# A nanobody against a Suppressor of fused domain protein

The site's only histidine sat in a loop rich in proline and alanine, offering a polar ring among small, greasy side chains. A helical stretch and a glycine-containing loop made up most of the remaining surface. The target was a Suppressor of fused domain protein from Trichocoleus, possibly a single domain of it, and the binder was a nanobody. All structures and effects on binding came from a computer model, not from measurement.

Target sequence: MSQQDQEVLNHYIKLWGEPRECHRFEHPAAVPLQPFLVYVFSFSAPETWIYATLGARHQPMFIPDGKPMHMELLVMTSQANKDLVPSIGALALYPFVYQTYFGNGHTIHGSDGNGIVAQSPLTDILIIRPDFEEQTDYVHHDLDHHTHLLWVIPLYPQERVYAVQQGRKSLLEIFEEQEVDIYDLWRPIAQLPT

Starting nanobody: QVQLVESGGGSVQAGGSLRLSCAASGTTSNIVIVGWFRQAPGKEREGVAALNLVSGNTYYADSVKGRFTVSLDNAKNTVYLQMNSLKPEDTALYYCAALVRNPGAPWSNLFSDYWGQGTQVTVSA

Predicted structure:
Amino acid sequence: MSQQDQEVLNHYIKLWGEPRECHRFEHPAAVPLQPFLVYVFSFSAPETWIYATLGARHQPMFIPDGKPMHMELLVMTSQANKDLVPSIGALALYPFVYQTYFGNGHTIHGSDGNGIVAQSPLTDILIIRPDFEEQTDYVHHDLDHHTHLLWVIPLYPQERVYAVQQGRKSLLEIFEEQEVDIYDLWRPIAQLPT
Amino acid sequence: QVQLVESGGGSVQAGGSLRLSCAASGTTSNIVIVGWFRQAPGKEREGVAALNLVSGNTYYADSVKGRFTVSLDNAKNTVYLQMNSLKPEDTALYYCAALVRNPGAPWSNLFSDYWGQGTQVTVSA
Repeated sequence: MSQQDQEVLNHYIKLWGEPRECHRFEHPAAVPLQPFLVYVFSFSAPETWIYATLGARHQPMFIPDGKPMHMELLVMTSQANKDLVPSIGALALYPFVYQTYFGNGHTIHGSDGNGIVAQSPLTDILIIRPDFEEQTDYVHHDLDHHTHLLWVIPLYPQERVYAVQQGRKSLLEIFEEQEVDIYDLWRPIAQLPT
Repeated sequence: QVQLVESGGGSVQAGGSLRLSCAASGTTSNIVIVGWFRQAPGKEREGVAALNLVSGNTYYADSVKGRFTVSLDNAKNTVYLQMNSLKPEDTALYYCAALVRNPGAPWSNLFSDYWGQGTQVTVSA
């Protein structure tokens, strides 16, 4: 594990304590991302599960008009689920398989009614920069090197369409106003303006 | 669904060359990346090289960069690892692995990986 990888892990530990689990991936796409790991953190009151990658940062994502960006993904849920480790791992590989990038406000549609967790109606996702607290959305390694954290929020397809049409900020304001529990993988759909 | 068969391993003196082959069969149209891994006795398996079949991009571990080259023969569904300037520390069982896209699958199964059985490379001083 490199010094920069350790700095990302230390950032996770500062936020969430010692990890409960660590999963190693030996995927062909992960050759440039080795070691490629998913850490699992949990809390008991209220029950919260956090899944965070370490290794996606080993290669930059291409950003058409911007500087190369190094990132890791995280998802937060109120229930443990066996699908979340492989799902967040596969999502983190996606930019490197398809030579693309994840940016703040990007959405992904789950085809054929499939998403990050089997049988959940939340088949789509929103990717955002977690700026709900100061300096939680990236890790400084030195003056020119950062690792950005991107937060995966599961959505209903109708919520993704709304975010595409009206902007992610409008969707997040609706979630806040309606007290939508975005950590609940089985939550009801938000009431969206027509 | 996908089967991978490595060949081309063997024994060679330091400074020599070998070419490994990874022949793919089955539903090969969904293969998106082929990677080469190696495992020396008593060590963890490590990634060595990869070829992205969507983009054509290649990756090499620092320990092999400049000495190893990965390539594709699309007509034969075969990926090669050309290994030059071999060192005793390159001695390992070499595996190829394929990342396969699963269209319409849940993201927990968006990609599947398939592994060959391995081919031995031994480099003597």

Numbering runs sequentially along each chain rather than following an antibody scheme. Each trial edited the best nanobody so far, called the template, and edits were carried forward only where stated.

In the starting model, binder CDR3 laid Trp107, Leu110 and Phe111 against the target helix running from Asp83 to Tyr98. CDR2 hydrogen bonded near the end of that helix, while binder Phe37, Tyr59 and Leu99 met the target's His27 loop.

## CDR3 and the edge of CDR2

In trial 1, A97Y+P106K scored level with the template. Binder Ala97, at the base of CDR3, had made no steady contact, whereas tyrosine reached target Pro28 and Ala29. Lys106 lay against target Asn114, as the proline had. Binder Trp107 gained contact with the helix but lost its backbone hydrogen bond to target Gly115, so gains and losses may have cancelled.

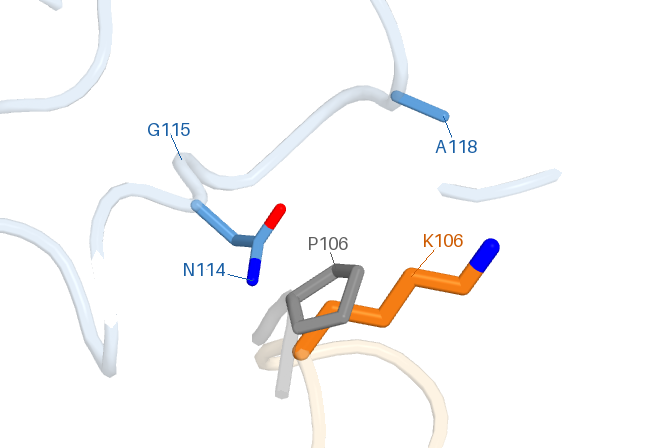
P106K near target Asn114, Gly115 and Ala118, with the old side chain gray, the new one orange and target residues blue. The close-ups each come from a single predicted structure, whose polar contacts are dashed; the discussion ignores those that don't recur across predictions.

Trial 2, A97M+S108N, was predicted to bind worse. Met97 found no lasting partner. In CDR3, Asn108 kept the serine's packing on target Asp83 and Pro86 and its backbone hydrogen bond to Ser87, and added a hydrogen bond to Asp83. An exposed hydrogen bond often gains little because water can supply the same thing, but the contacts did not explain the decline.

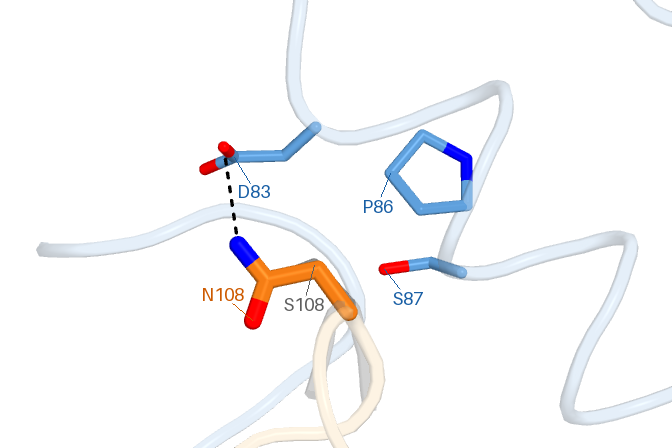
S108N beside target Asp83, Pro86 and Ser87.

G35M+S55Y left the modelled interaction about as strong as before in trial 3. In CDR1, Met35 only grazed target His27 and Ala30. In CDR2, Tyr55 kept the serine's contact with target Gln99, packed against Tyr98 and hydrogen bonded to its backbone. There appeared to be room for a ring at this end of the helix, though the pair brought no net benefit.

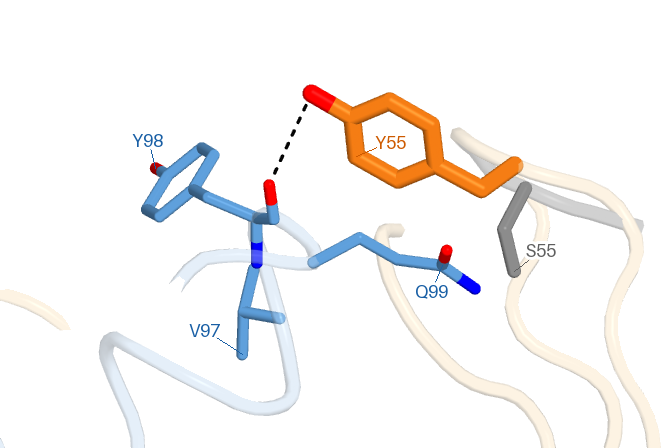
S55Y with target Val97, Tyr98 and Gln99.

## Binder Trp107 and the target's His27 loop

Trial 4 combined L99F+W107L and scored far below the template. In the template, CDR3 Leu99 rested on target His27. Binder Trp107 lay among target Ser87, Leu91, Ile108, Gly110, Gly115, Ile116 and Ile125, with a backbone hydrogen bond to Gly115. The model could not place the variant reliably, so its contacts were unknown. Leucine may have been too small for that largely hydrophobic pocket, although phenylalanine could also have crowded the histidine loop.

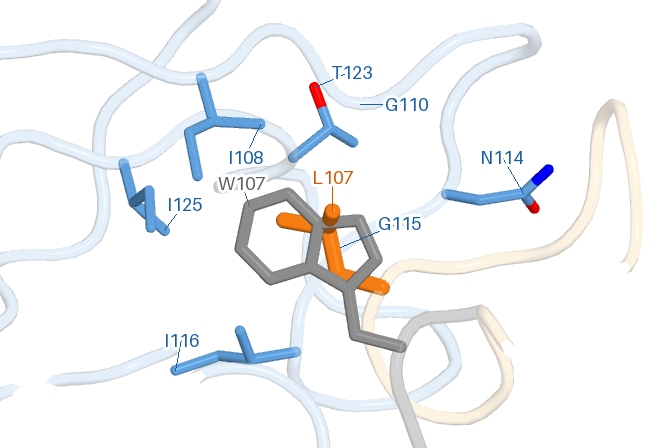
W107L among target Ile108, Gly110, Asn114, Gly115, Ile116, Thr123 and Ile125.

With Y59L+W107S, in trial 5, the modelled interaction got much weaker. Ser107 merely brushed target Ser87, Ala90, Gly115 and Ile116, and no longer reached Leu91, Ile108 or Ile125. In CDR2, Leu59 held on to target Pro32 but lost the tyrosine's contact with Val31. The vacated pocket seemed the larger cost, though the edits were not tested separately.

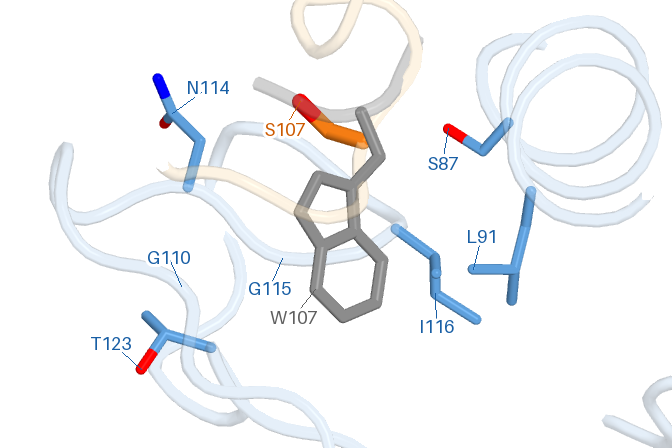
W107S with target Ser87, Leu91, Gly110, Asn114, Gly115, Ile116 and Thr123.

Trial 6, I33P+Y59R, underperformed badly in silico. CDR1 Ile33 had only skimmed target Ala29 and Val97, while binder Tyr59 had covered target Val31 and Pro32. No dependable binding arrangement emerged for the variant. Proline could have distorted CDR1, and a charged arginine was probably a poor substitute for a ring on a nonpolar patch.

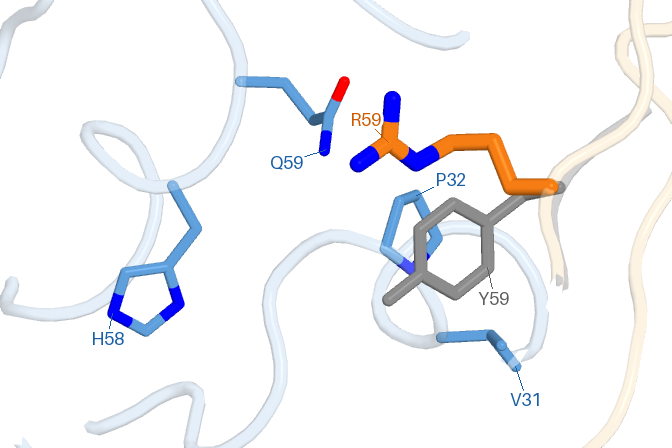
Y59R near target Val31, Pro32, His58 and Gln59, with the variant laid onto the template's pose.

In trial 7, I33V+G35L was predicted to bind far worse. Binder Val33 lost the isoleucine's faint contacts, and Leu35 made only a glancing one with target Ala29. Such small changes did not account for the size of the drop. Methionine had been tolerated at position 35 in trial 3, so bulk alone was an unlikely cause, though a branched leucine might have fitted less easily within the nanobody.

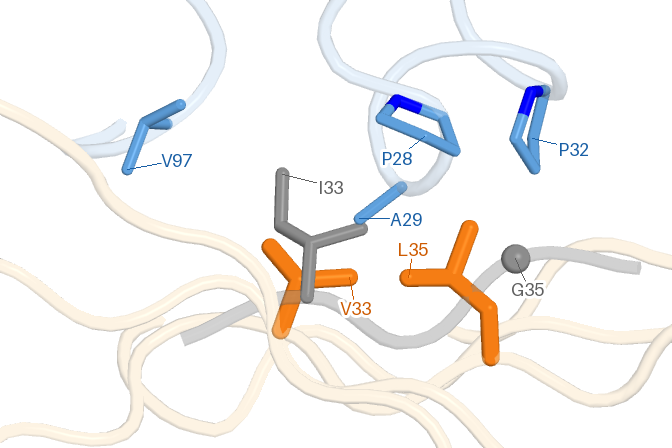
G35L+I33V facing target Pro28, Ala29, Pro32 and Val97.

N57Y+L99K scored below the template in trial 8. CDR2 Asn57 had hydrogen bonded to target Gln99, and the tyrosine gave this up for a slight touch on target Gln59. Binder Lys99 packed on target Ala29 instead of His27. Either the lost hydrogen bond or a charge placed against a mostly nonpolar loop could have been responsible.

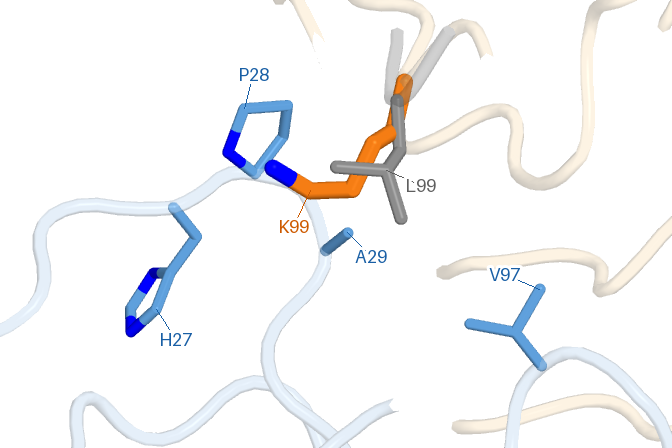
L99K with target His27, Pro28, Ala29 and Val97.

## CDR1 and the tip of CDR3

Trial 9, I33S+S108Y, outperformed the template in silico. Binder Ser33 replaced the isoleucine's marginal contacts with a hydrogen bond to the backbone of target Ala29. Tyr108 preserved the contacts with target Asp83, Pro86 and Ser87, and extended to Ile116, Val117 and Ala118. Its ring thus bridged the helix and the neighbouring loop, which neither serine nor asparagine had done.

Binder Trp107 also gained target Tyr94 and exchanged its hydrogen bond to Gly115 for one to the Thr123 backbone. Both edits made chemical sense, and neither could be credited alone. This design became the template.

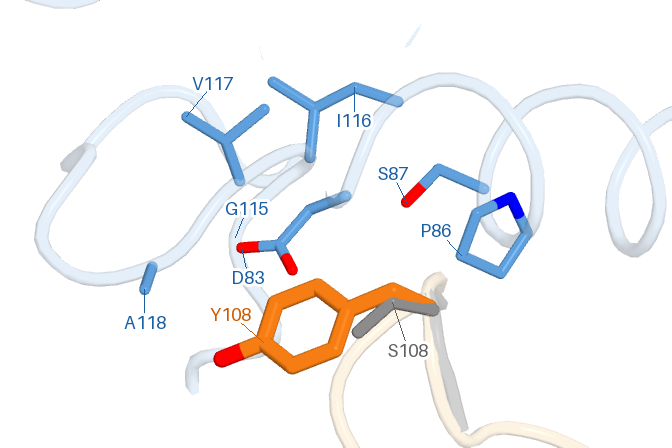
S108Y among target Asp83, Pro86, Ser87, Gly115, Ile116, Val117 and Ala118.

P106Y+W107R made the modelled interaction far weaker in trial 10. Binder Arg107 lay against target Asn114 and Gly115, leaving the leucine and isoleucines that the tryptophan had touched. Tyr106 barely reached Asn114, and binder Tyr108 lost target Pro86 and Val117. A new salt bridge between binder Glu44 and target Arg24 did not make up the difference. Leucine, serine and arginine at position 107 had each accompanied a large decline, which suggested that the pocket needed a broad, uncharged ring.

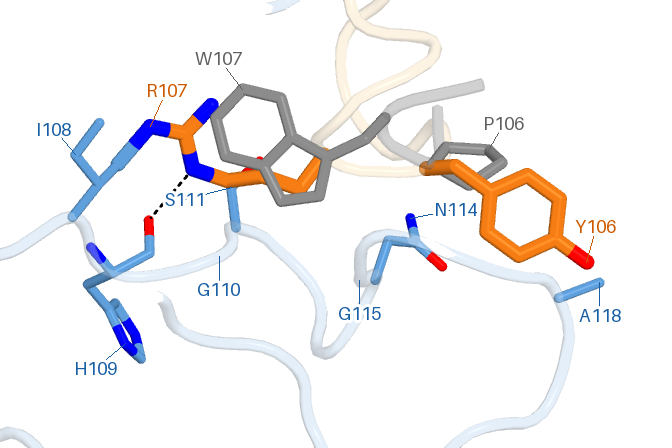
W107R+P106Y near target Ile108, His109, Gly110, Ser111, Asn114, Gly115 and Ala118.

## Target His27 and the helix face

In trial 11, V32L+D113T was predicted to bind better. CDR1 Val32 had touched target Val97, and the longer leucine reached Tyr98 as well. Near the end of CDR3, Thr113 kept the aspartate's hydrogen bond to target His27 without the negative charge, though it lost the packing against that residue.

Binder Leu99 gained target Val97, and Trp107 recovered its backbone hydrogen bond to target Gly115 in place of the one to Thr123. Fuller coverage of the helix or a lower cost of shedding water at position 113 could each have helped. Both edits passed into the template.

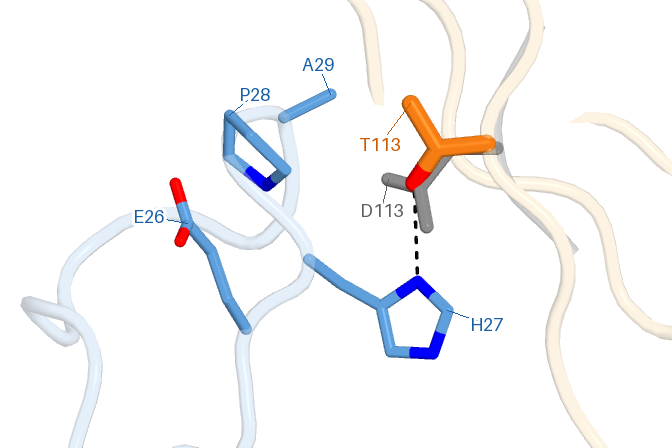
D113T beside target Glu26, His27, Pro28 and Ala29.

Trial 12, F111V+S112T, fell far below the template in score. CDR3 Phe111 had spanned target His27, Ala90, Leu93 and Tyr98, whereas valine scarcely reached Leu93 and Val97. Binder Thr112 lost the serine's faint contact with His27. Binder Leu32 and Val54 also came away from target Tyr98, and Asn52 lost its hydrogen bond to the Val97 backbone. Removing the ring probably left a gap between loop and helix, although the threonine may have contributed.

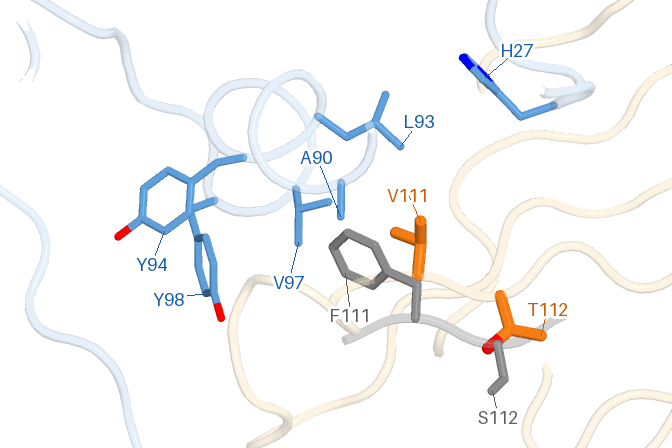
F111V+S112T with target His27, Ala90, Leu93, Tyr94, Val97 and Tyr98.

## Around target Gln99 and Asn114

R101E+P106S performed much like the template in silico in trial 13. CDR3 Glu101 hydrogen bonded to target Tyr98 as the arginine had, consistent with a tyrosine hydroxyl's ability to both donate and accept. Binder Ser106 stayed against target Asn114. Trp107 again lost its bond to target Gly115, while binder Ser55 gained one to target Gln99. Neither the positive charge at 101 nor the proline at 106 appeared essential.

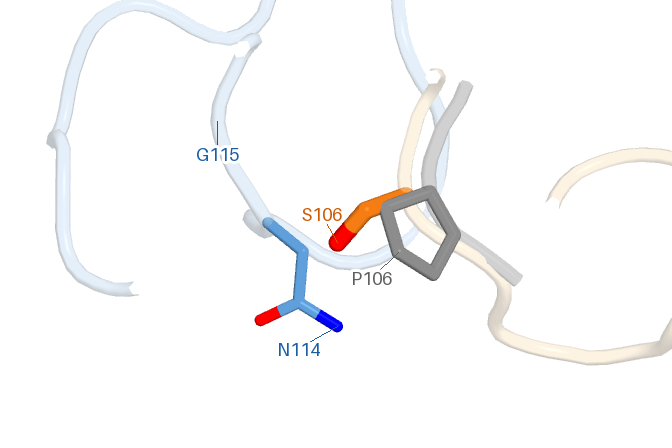
P106S next to target Asn114 and Gly115.

In trial 14, V34M+A105G was predicted to bind worse. Neither valine nor methionine at CDR1 position 34 made steady contact, and binder Gly105 lost only the alanine's light touch on target Asn114. Further away, binder Val54, Tyr59 and Leu99 lost target Tyr98, Pro32 and His27, respectively. The effect was probably indirect, through altered packing inside the nanobody or a more flexible CDR3.

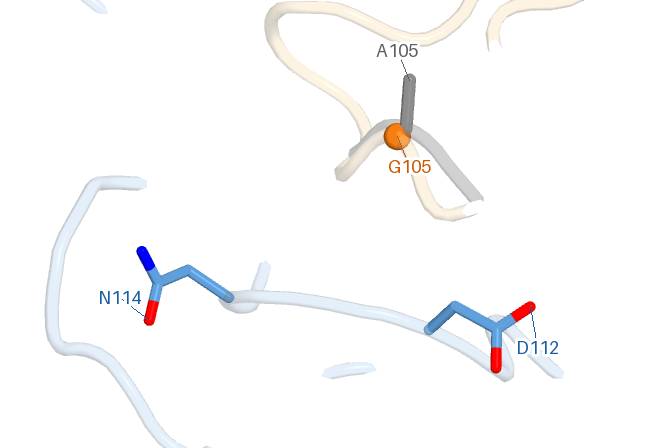
A105G near target Asp112 and Asn114.

Trial 15, S55D+P106S, underperformed by a wide margin in silico. Binder Asp55 kept the contact with target Gln99 and added a hydrogen bond to it, while Ser106 still met target Asn114. However, binder Val54, Tyr59 and Leu99 lost target Tyr98, Pro32 and Ala30, respectively. Because P106S had been tolerated in trial 13, albeit with a different partner edit, the aspartate was the likelier cause. Position 55 had accepted serine and tyrosine, so a negative charge may have been unwelcome there.

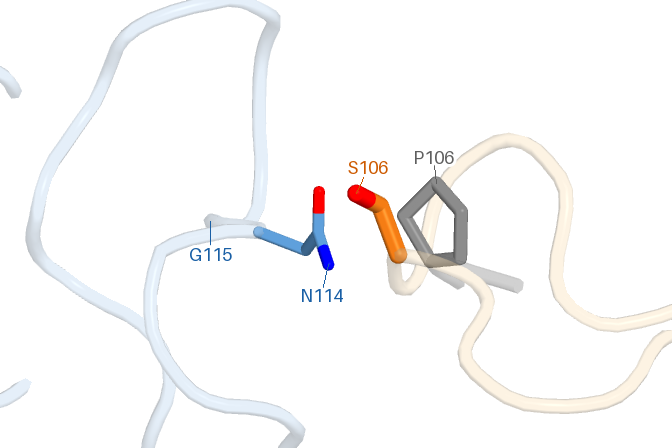
P106S with target Asn114 and Gly115.

## The whole interface

The best design was the template from trial 11, carrying V32L+I33S+S108Y+D113T. It was predicted to bind far better than the starting nanobody, and its interface was modelled with confidence.

Final nanobody: QVQLVESGGGSVQAGGSLRLSCAASGTTSNILSVGWFRQAPGKEREGVAALNLVSGNTYYADSVKGRFTVSLDNAKNTVYLQMNSLKPEDTALYYCAALVRNPGAPWYNLFSTYWGQGTQVTVSA

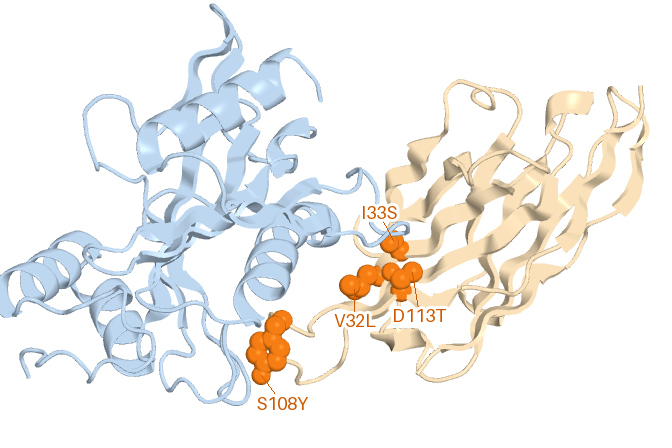
The final complex, with the target pale blue, the binder pale orange and side chains that differ from the start as orange spheres.

Although every edit was tested as part of a pair, the predictions favored an interface built on aromatic CDR3 residues. Binder Trp107 filled the pocket by target Leu91, Ile116 and Ile125, Phe111 linked target His27 to the helix, and Tyr108 reached from target Pro86 to Ala118. Around them, the favored binder side chains were leucines at 32 and 99 against target Val97, and tyrosine at 59 over target Val31 and Pro32. Small, neutral hydrogen bonders suited the polar partners: binder Ser33 for the target Ala29 backbone, Asn52 for the Val97 backbone and Thr113 for His27.

Binder positions 101 and 106 appeared more permissive. The predictions argued against shrinking the rings at 107 and 111, and against placing charges at 55, 59, 99 or 107. They also advised caution at 34, 35 and 105, where edits with little direct target contact still accompanied weaker modelled binding.